User: The target is Doc toxin, the bacterial death on curing protein.

Target sequence: MKIHWSVIAEDDLDAIYDYIAQDQPKNAERFTDKLVDSVEPLQDNPYMGRPVPEAEDRNDVRELIQQGYRILYLVQAEREQIQILTIFHGSLNLAGFPTKPWEV

Starting nanobody, numbered sequentially along the chain: EVQLVESGGGLVQPGGSLRLSCAASGFTFDDNLMSWVRQAPGKGLEWVATISRDGSSTDYVDSVKGRFTISRDNAKKSLYLQMNSLRAEDTAVYYCARSKHIWGIFAYRGQGTLVTVSS

Backbone model:
């Protein structure tokens, strides 16, 4: 399947990079590169991530956990595509938000 | 060089009130959603409230609706949280956060201000 990064997920990568680069610019590139690299296996294994608990009954809404971040993605099997929806820190409680990443 | 400086925390009795402030610098304040998040001892971060760029729209976690009010002053580059009817479960370190999108707020939060609600 082909991987597509949403505008939101690209902005999230930039935000993570900028946050780390304030103090550790060399580490910022390495850290964000690992996040990007972690999604490459999804091309051959679209369901290797866990179902997102907050997305009840949506087996097509999945996540990877990398370096303390949750990488949310949507499997669009009929389009042979994986959409990277957003990246956020794993300590964030997603259930409290009124709108979810997979609803946009 | 982004700075978010929270203040206004303290010790308060149940049913009391506090007003938190956040002073922002080093970025275009008006071009960002602003949020309050909190971390209770031994727990992960919990989103509390978000306010739109111009202040016209607000959202809150259910546990604080009707008790907390988020506001902003774009001229002063400041974010506020009025907390009324405080409960013991509101005890946490409160952080000011910015984002381009609702989901990216962790990357830019400040150092926090402690709120303790205890009799």
């Amino acid at each position: 399947m082909k991987i597509h990064w949403s505008v939101i997920a690209e902005d999230d990568l930039d935000a993570i990079y900028d946050y780390i680069a304030q103090d550790q610019p060399k580490n910022a590139e390495r850290f964000t590169d690992k996040l990007v690299d972690s999604v490459e296996p999804l091309q051959d294994n679209p369901y290797m991530g866990r179902p997102v608990p907050e997305a009840e009954d949506r087996n097509d809404v999945r996540e990877l956990i990398q370096q303390g971040y949750r990488i949310l993605y949507l499997v669009q099997a009929e389009r042979e595509q994986i959409q990277i929806l957003t990246i956020f820190h794993g300590s964030l409680n997603l259930a409290g938000f009124p709108t979810k990443p997979w609803e946009v | 060089e982004v700075q978010l400086v929270e203040s206004g925390g303290g010790l308060v009795q149940p049913g009391g009130s506090l007003r938190l402030s956040c002073a922002a610098s080093g970025f275009t304040f008006d071009d960002n959603l602003m949020s309050w998040v909190r971390q209770a001892p031994g727990k992960g971060l919990e989103w509390v409230a978000t306010i739109s760029r111009d202040g016209s729209s607000t959202d809150y976690v259910d546990s604080v609706k009707g008790r907390f009010t988020i506001s902003r002053d774009n001229a002063k580059k400041s974010l506020y949280l009025q907390m009324n009817s405080l409960r013991a479960e509101d005890t946490a370190v409160y952080y000011c956060a910015r984002s381009k999108h609702i989901w990216g707020i962790f990357a830019y939060r400040g150092q926090g201000t402690l709120v303790t609600v205890s009799s």

Reply: Every structure and outcome here is a prediction, and none rests on a binding measurement.

User: What does I102->P/W103->Y in the binder's CDR3 do?

Reply: This mutant scores below the start. In the starting design, I102 rests against target F97, and W103 lies among target I8, T86, F97, T99, K100 and P101. The mutant cannot be placed reliably on the target, so its contacts are unknown. Proline restricts the backbone and tyrosine offers a smaller ring, but their effects cannot be separated here.

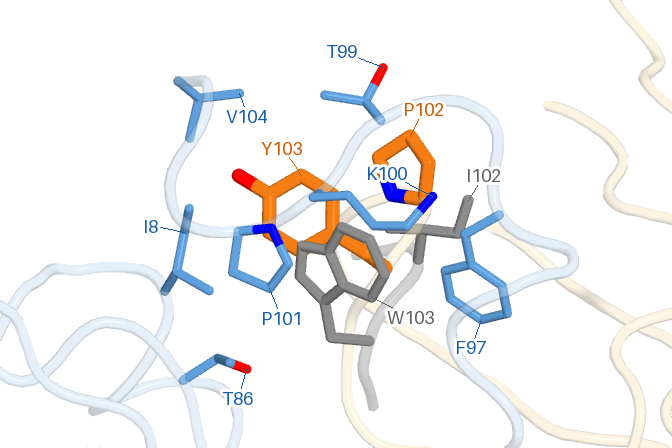
Binder I102->P/W103->Y near target I8, T86, F97 and P101, with old side chains in gray, new ones in orange and target residues in blue. The close-ups each come from a single predicted structure, whose polar contacts are dashed; the text follows the consensus of the predictions, so the two can differ.

User: And H101->Y/F106->Q, in the same loop?

Reply: Predicted affinity falls relative to the start. H101 contacts target I8 and hydrogen-bonds to target D11, while F106 meets target L92. No dependable binding arrangement emerges for the mutant. Replacing either the hydrogen-bonding histidine or the nonpolar ring could be responsible.

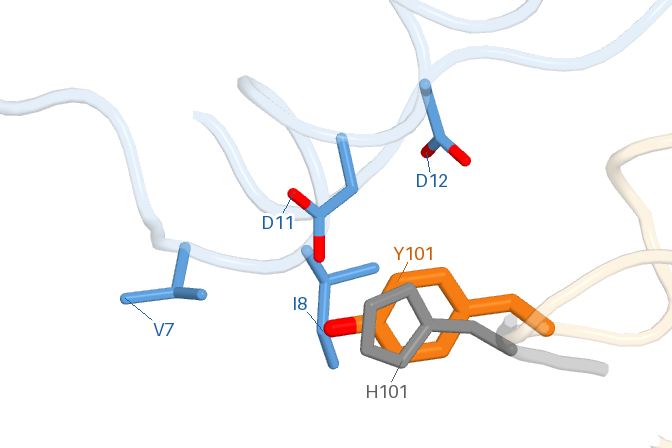
Binder H101->Y, laid onto the earlier design's pose, beside target V7, I8, D11 and D12.

User: What about I105->Y/F106->Q?

Reply: It also comes out behind the start in the prediction. I105 has no stable target partner beforehand, F106 touches target L92, and the mutant's position is uncertain. This mutant and the previous one share Q106, which casts suspicion on glutamine there without isolating it.

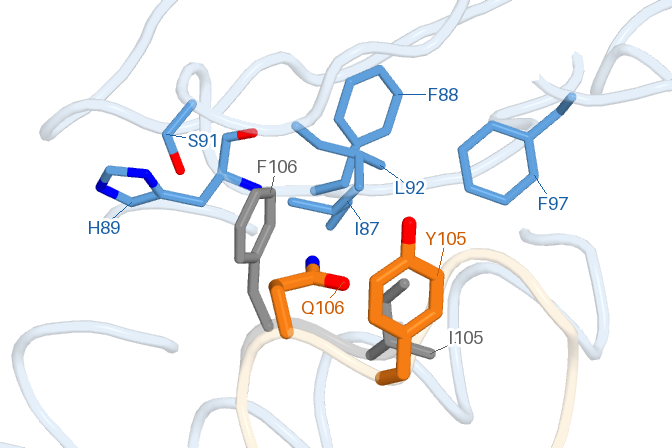
Binder I105->Y/F106->Q with target F88, H89, L92 and F97.

User: How does Y108->N, at the end of CDR3, fare?

Reply: It scores about level with the start and is not kept. The tyrosine leans on target D18, whereas asparagine only grazes target A15, Y19 and Q22. Binder framework residue L45 gains a contact with target L92. The ring's contact with the target helix appears dispensable.

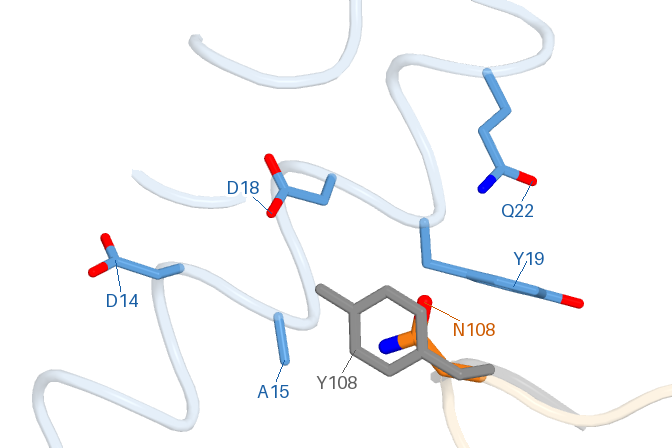
Binder Y108->N beside target A15, D18, Y19 and Q22.

User: What happens with F106->V alone?

Reply: Predicted affinity rises, making this the best design so far. Phenylalanine contacts target L92, while valine only brushes target H89, so the contacts alone do not explain the gain. A compact nonpolar side chain may let CDR3 settle more easily between the target's helix and strand.

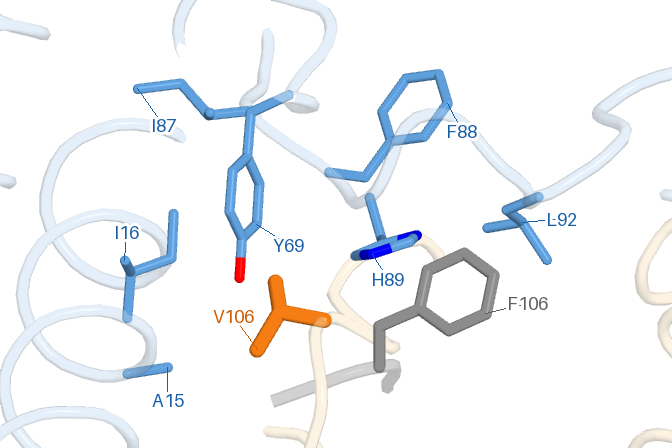
Binder F106->V among target A15, I16, Y69, H89 and L92.

User: With V106 in place, what does W103->Y/Y108->R do?

Reply: The predicted effect is strongly negative. In the best design so far, W103 contacts target I8 and the tail around F97 and P101, and hydrogen-bonds to the backbone of target T99. Y108 lies along target A15, D18 and Y19, bonding to the Y19 backbone. The mutant has no trustworthy placement. Losing the broad indole ring is a plausible cause, though arginine may contribute.

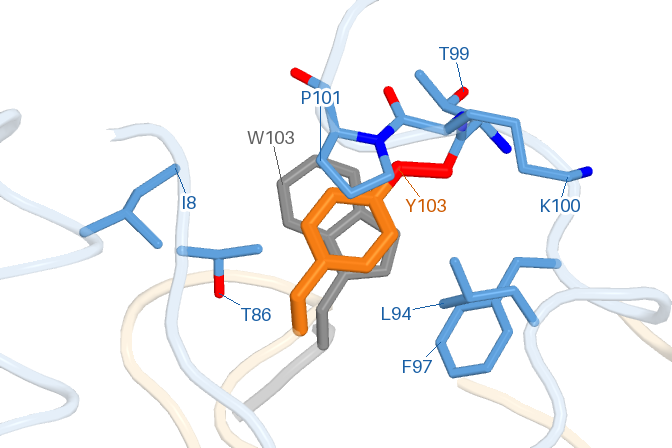
Binder W103->Y with target I8, T86, F97, T99 and P101.

User: And G104->S, in the middle of CDR3?

Reply: This mutant comes out ahead in the prediction, so S104 joins V106 in the best design so far. Glycine hardly reaches target D12, but serine hydrogen-bonds to it, and a small hydroxyl is a natural partner for a carboxylate. Elsewhere, binder V2 and V106 gain backbone hydrogen bonds to target Q22 and Y69 respectively, and binder R109 meets target Y19. Binder Y108 loses target A15. These shifts suggest that the loop reseats around the added bond.

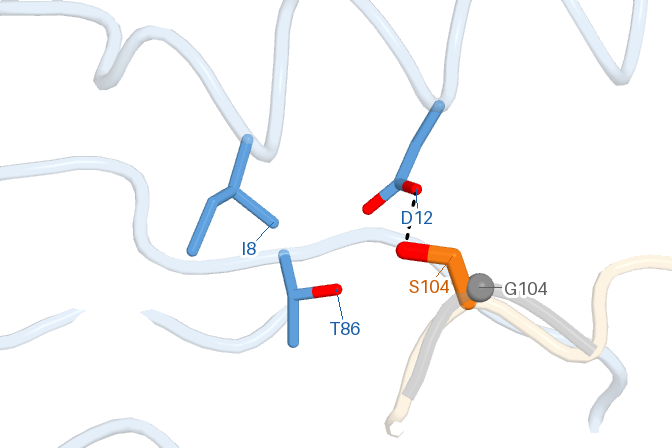
Binder G104->S beside target I8, D12 and T86.

User: What is the result of W103->L/A107->M?

Reply: It scores far below the best design so far. Beforehand, W103 nestles against the target's tail and bonds to the T99 backbone there, while A107 touches target Y19. The new contacts cannot be assigned with confidence. Leucine lacks tryptophan's flat surface and hydrogen-bond donor, and methionine needs more room than alanine, so either could hurt.

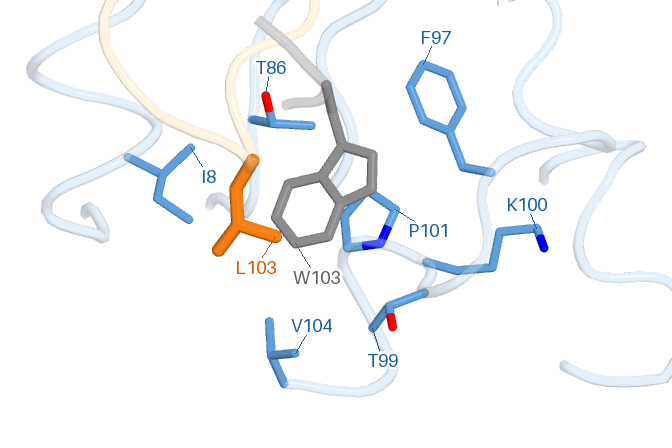
Binder W103->L, laid onto the earlier design's pose, among target I8, F97, T99, P101 and V104.

User: How about N32->F/I102->P, in CDR1 and CDR3?

Reply: Predicted affinity rises sharply, and both mutations enter the best design so far. Binder position 32 makes no lasting target contact as either residue. Proline only skims target F97, which isoleucine rests against, and binder V2 loses its packing against target Q22. These contacts do not account for the gain. Proline might stiffen CDR3 in a useful shape, or phenylalanine might support the loops from within, but neither can be credited alone. I102->P also appears in the first mutant, so a losing pair does not rule out each of its members.

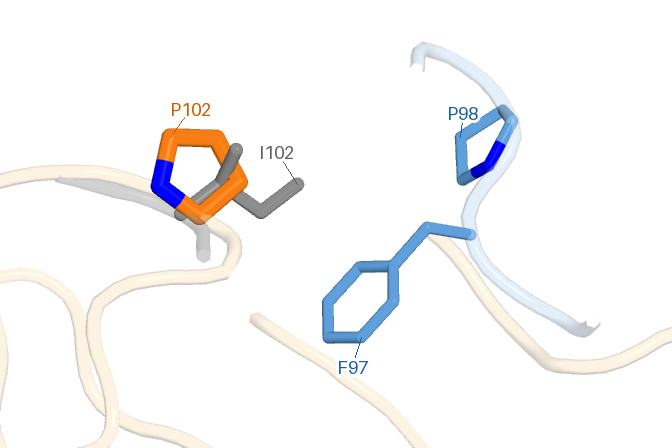
Binder I102->P next to target F97 and P98.

User: What does W103->Y/I105->F do on that background?

Reply: It comes out behind in the prediction. W103 hydrogen-bonds to target T86 and contacts target F97, T99, K100, P101 and V104, whereas tyrosine reaches only F97, P98 and T99. I105 pairs backbone to backbone with target H89. Phenylalanine instead makes a backbone hydrogen bond to target D12 and touches target D12, A15, I16, Y19, Y69 and H89.

Binder V106 gives up target A15, I16 and Y69 for a backbone bond to H89, and binder Y108 gains one to target Y19. F105 seems to take over valine's site, and the added contacts do not yield a net gain.

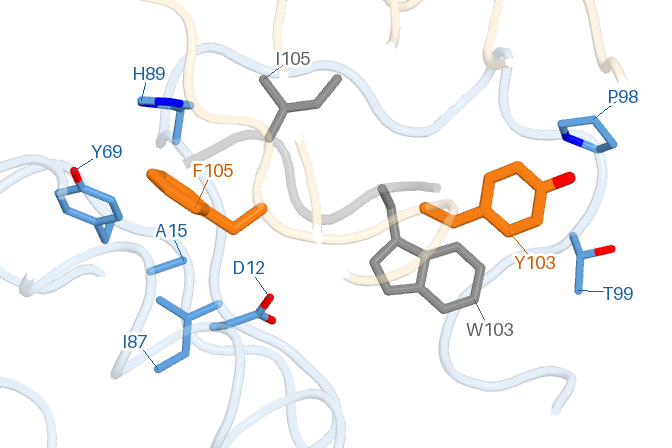
Binder W103->Y/I105->F with target D12, A15, Y69, H89, P98 and T99.

User: And Y108->S?

Reply: The prediction is essentially unchanged, and the best design so far keeps Y108. The tyrosine now sits against target H89, while serine makes only glancing contact with target Y19. Binder R109 loses its hydrogen bond to that residue's backbone. As with asparagine, a small polar residue seems tolerable here.

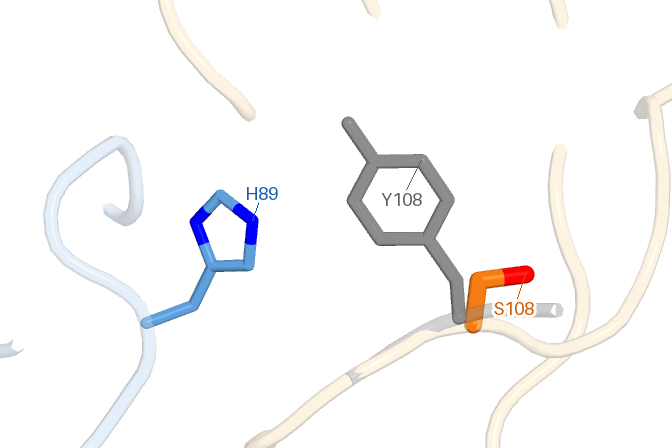
Binder Y108->S beside target H89.

User: What about D59->G in CDR2?

Reply: Predicted affinity falls steeply. D59 lies against target P98, and glycine, with no side chain, holds no contact. This single mutation shows that a modest-looking position can matter greatly in the prediction. The cost may come from the lost contact, from a more flexible CDR2 backbone, or from both.

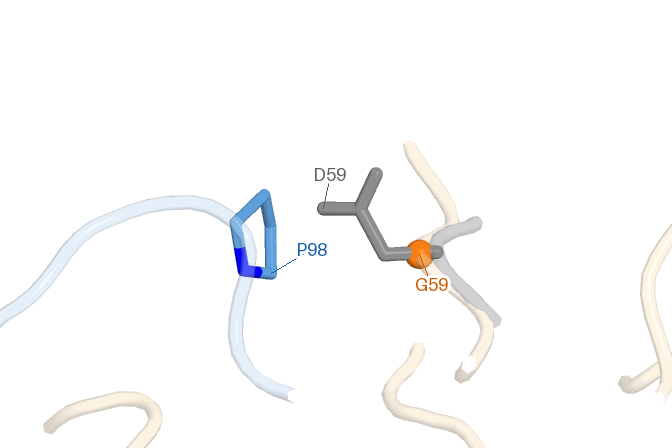
Binder D59->G beside target P98.

User: How does P102->I/V106->W compare?

Reply: It scores below the best design so far. Isoleucine restores fuller contact with target F97. V106 fits against target A15 and I16, with a backbone hydrogen bond to target Y69, whereas tryptophan spreads across target I16, Y19, Y69, F88 and H89.

Binder I105 gains target L92 and F97 but loses its backbone pairing with H89. Binder Y108 gains target A15, binder A107 leaves target Y19, and binder V2 loses its bond to target Q22. The large ring may displace its neighbors, though removing proline could also matter.

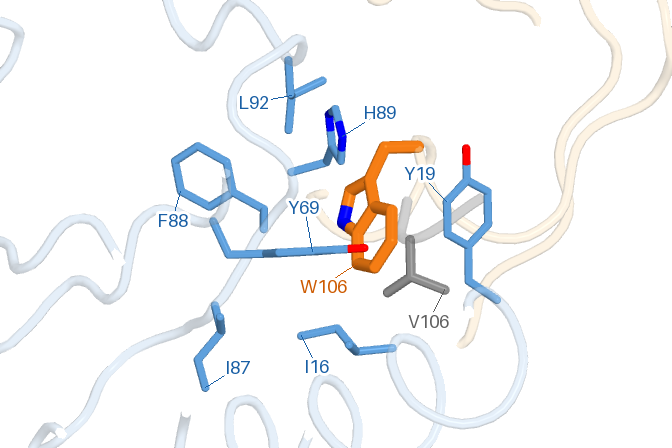
Binder V106->W, with the old binder laid onto the new pose, among target I16, Y19, Y69, F88 and H89.

User: What comes of S104->F/V106->S?

Reply: The predicted effect is large and negative. S104 bonds to target D12, and V106 covers target A15 and I16, but how the mutant would dock is unclear. The pair puts a bulky nonpolar ring where an acid has a polar partner, and a hydroxyl where nonpolar surfaces meet. Either mismatch could explain the drop.

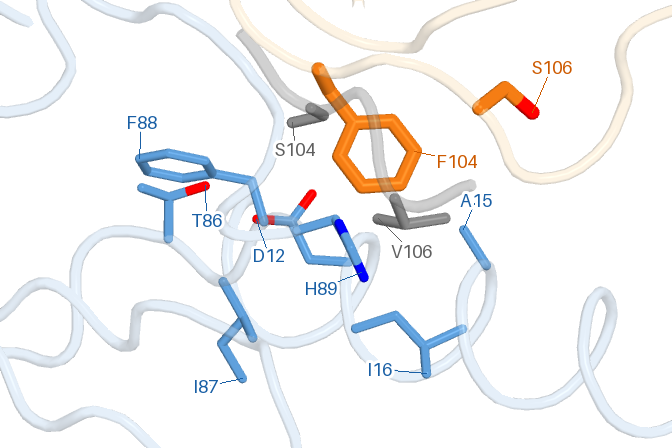
Binder S104->F/V106->S near target D12, A15, I16 and H89.

User: And V106->F by itself?

Reply: This mutant comes out far behind in the prediction. Phenylalanine touches target H89 in place of valine's partners, target A15, I16 and Y69. Binder L45 loses target L92, binder A107 loses target Y19, and the backbone pairing of binder I105 with target H89 disappears. The tryptophan mutant shares those last two losses, suggesting that an aromatic ring here disturbs the seating of adjacent residues.

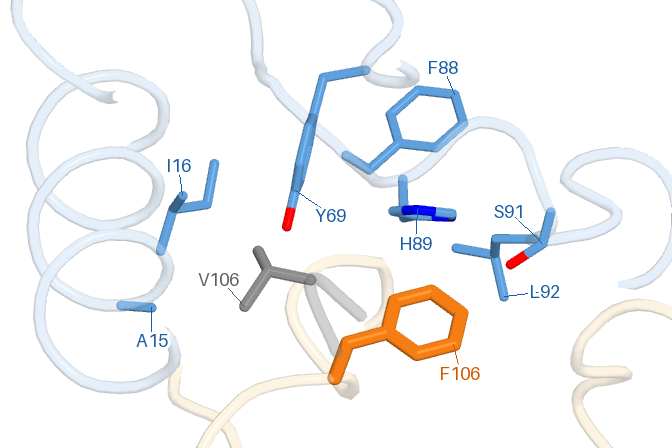
Binder V106->F among target A15, I16, Y69, H89 and L92.

User: What does H101->N do?

Reply: Predicted affinity falls, so H101 stays. Histidine contacts target I8 and D11 and hydrogen-bonds to the latter, while asparagine retains only I8. Asparagine can donate hydrogen bonds too, but may lack the reach or geometry for this one.

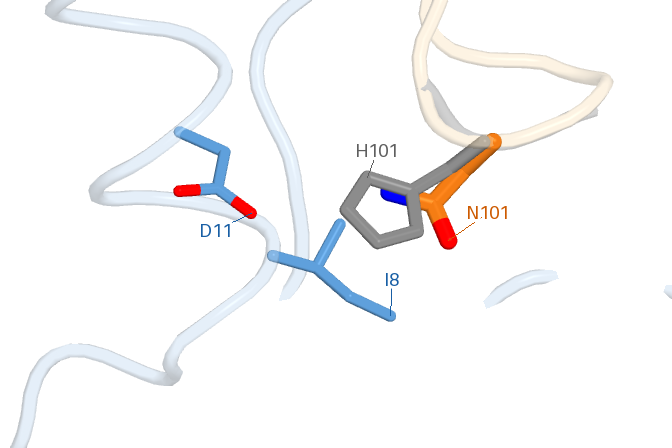
Binder H101->N beside target I8 and D11.

User: How about Y108->T?

Reply: It scores far below the best design so far. Tyrosine's contact with target H89 gives way to a faint touch on target Y19. Binder L45 loses target L92, binder V106 loses target I16, and binder I105 no longer pairs with the target H89 backbone. Since serine and asparagine are tolerated, losing the ring is an unlikely explanation. Threonine branches next to the backbone, which may distort the loop.

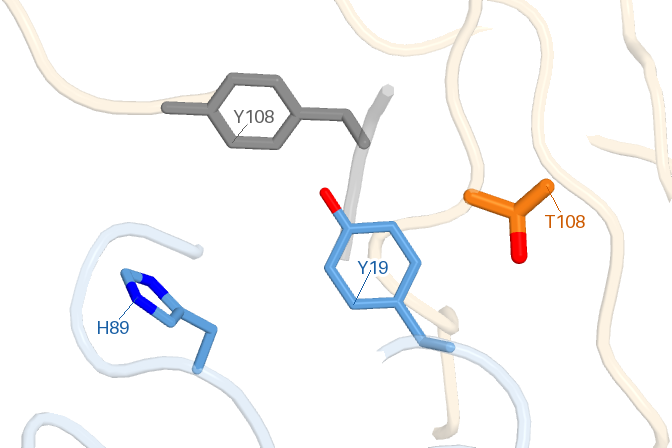
Binder Y108->T with target Y19 and H89.

User: Which design is best overall, and what does this target want from a binder?

Reply: The best carries N32->F/I102->P/G104->S/F106->V. It scores far above the start, and its interface is predicted with confidence.

Its sequence: EVQLVESGGGLVQPGGSLRLSCAASGFTFDDFLMSWVRQAPGKGLEWVATISRDGSSTDYVDSVKGRFTISRDNAKKSLYLQMNSLRAEDTAVYYCARSKHPWSIVAYRGQGTLVTVSS

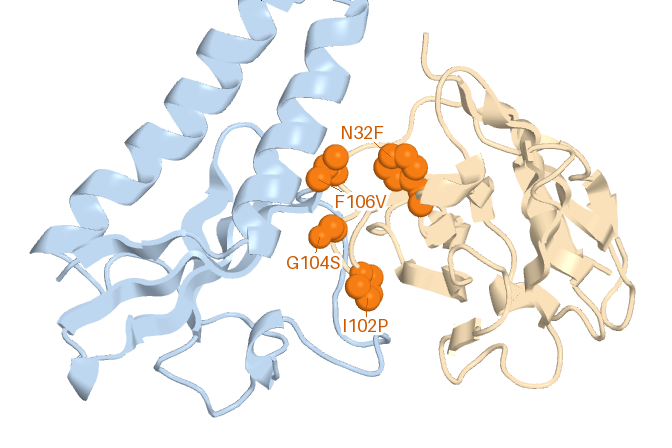
The whole final complex, with the target in pale blue, the binder in pale orange and side chains that differ from the start as orange spheres.

The predictions favor a CDR3 that meets the target's acidic helix residues with hydrogen-bond donors: histidine at 101 for target D11 and serine at 104 for target D12. They favor compact, nonpolar valine at 106 against target A15 and I16, with the backbone of binder I105 paired to target H89. Tryptophan at 103 spans target T86 and the tail, and every mutant replacing it falls behind, though always alongside another mutation. Binder F32 and P102 are favored as a pair.

Outside CDR3, the modelled interface relies on binder L45 pairing with the backbone of target S91 and N93, binder W47 covering target G96 to P98, and binder D59 meeting target P98. Binder R109 adds a salt bridge to target D23. Of these, only position 59 is varied.

The predictions argue against glycine at binder position 59, asparagine at 101, aromatic bulk at 106 and threonine at 108, even though 108 accepts serine or asparagine.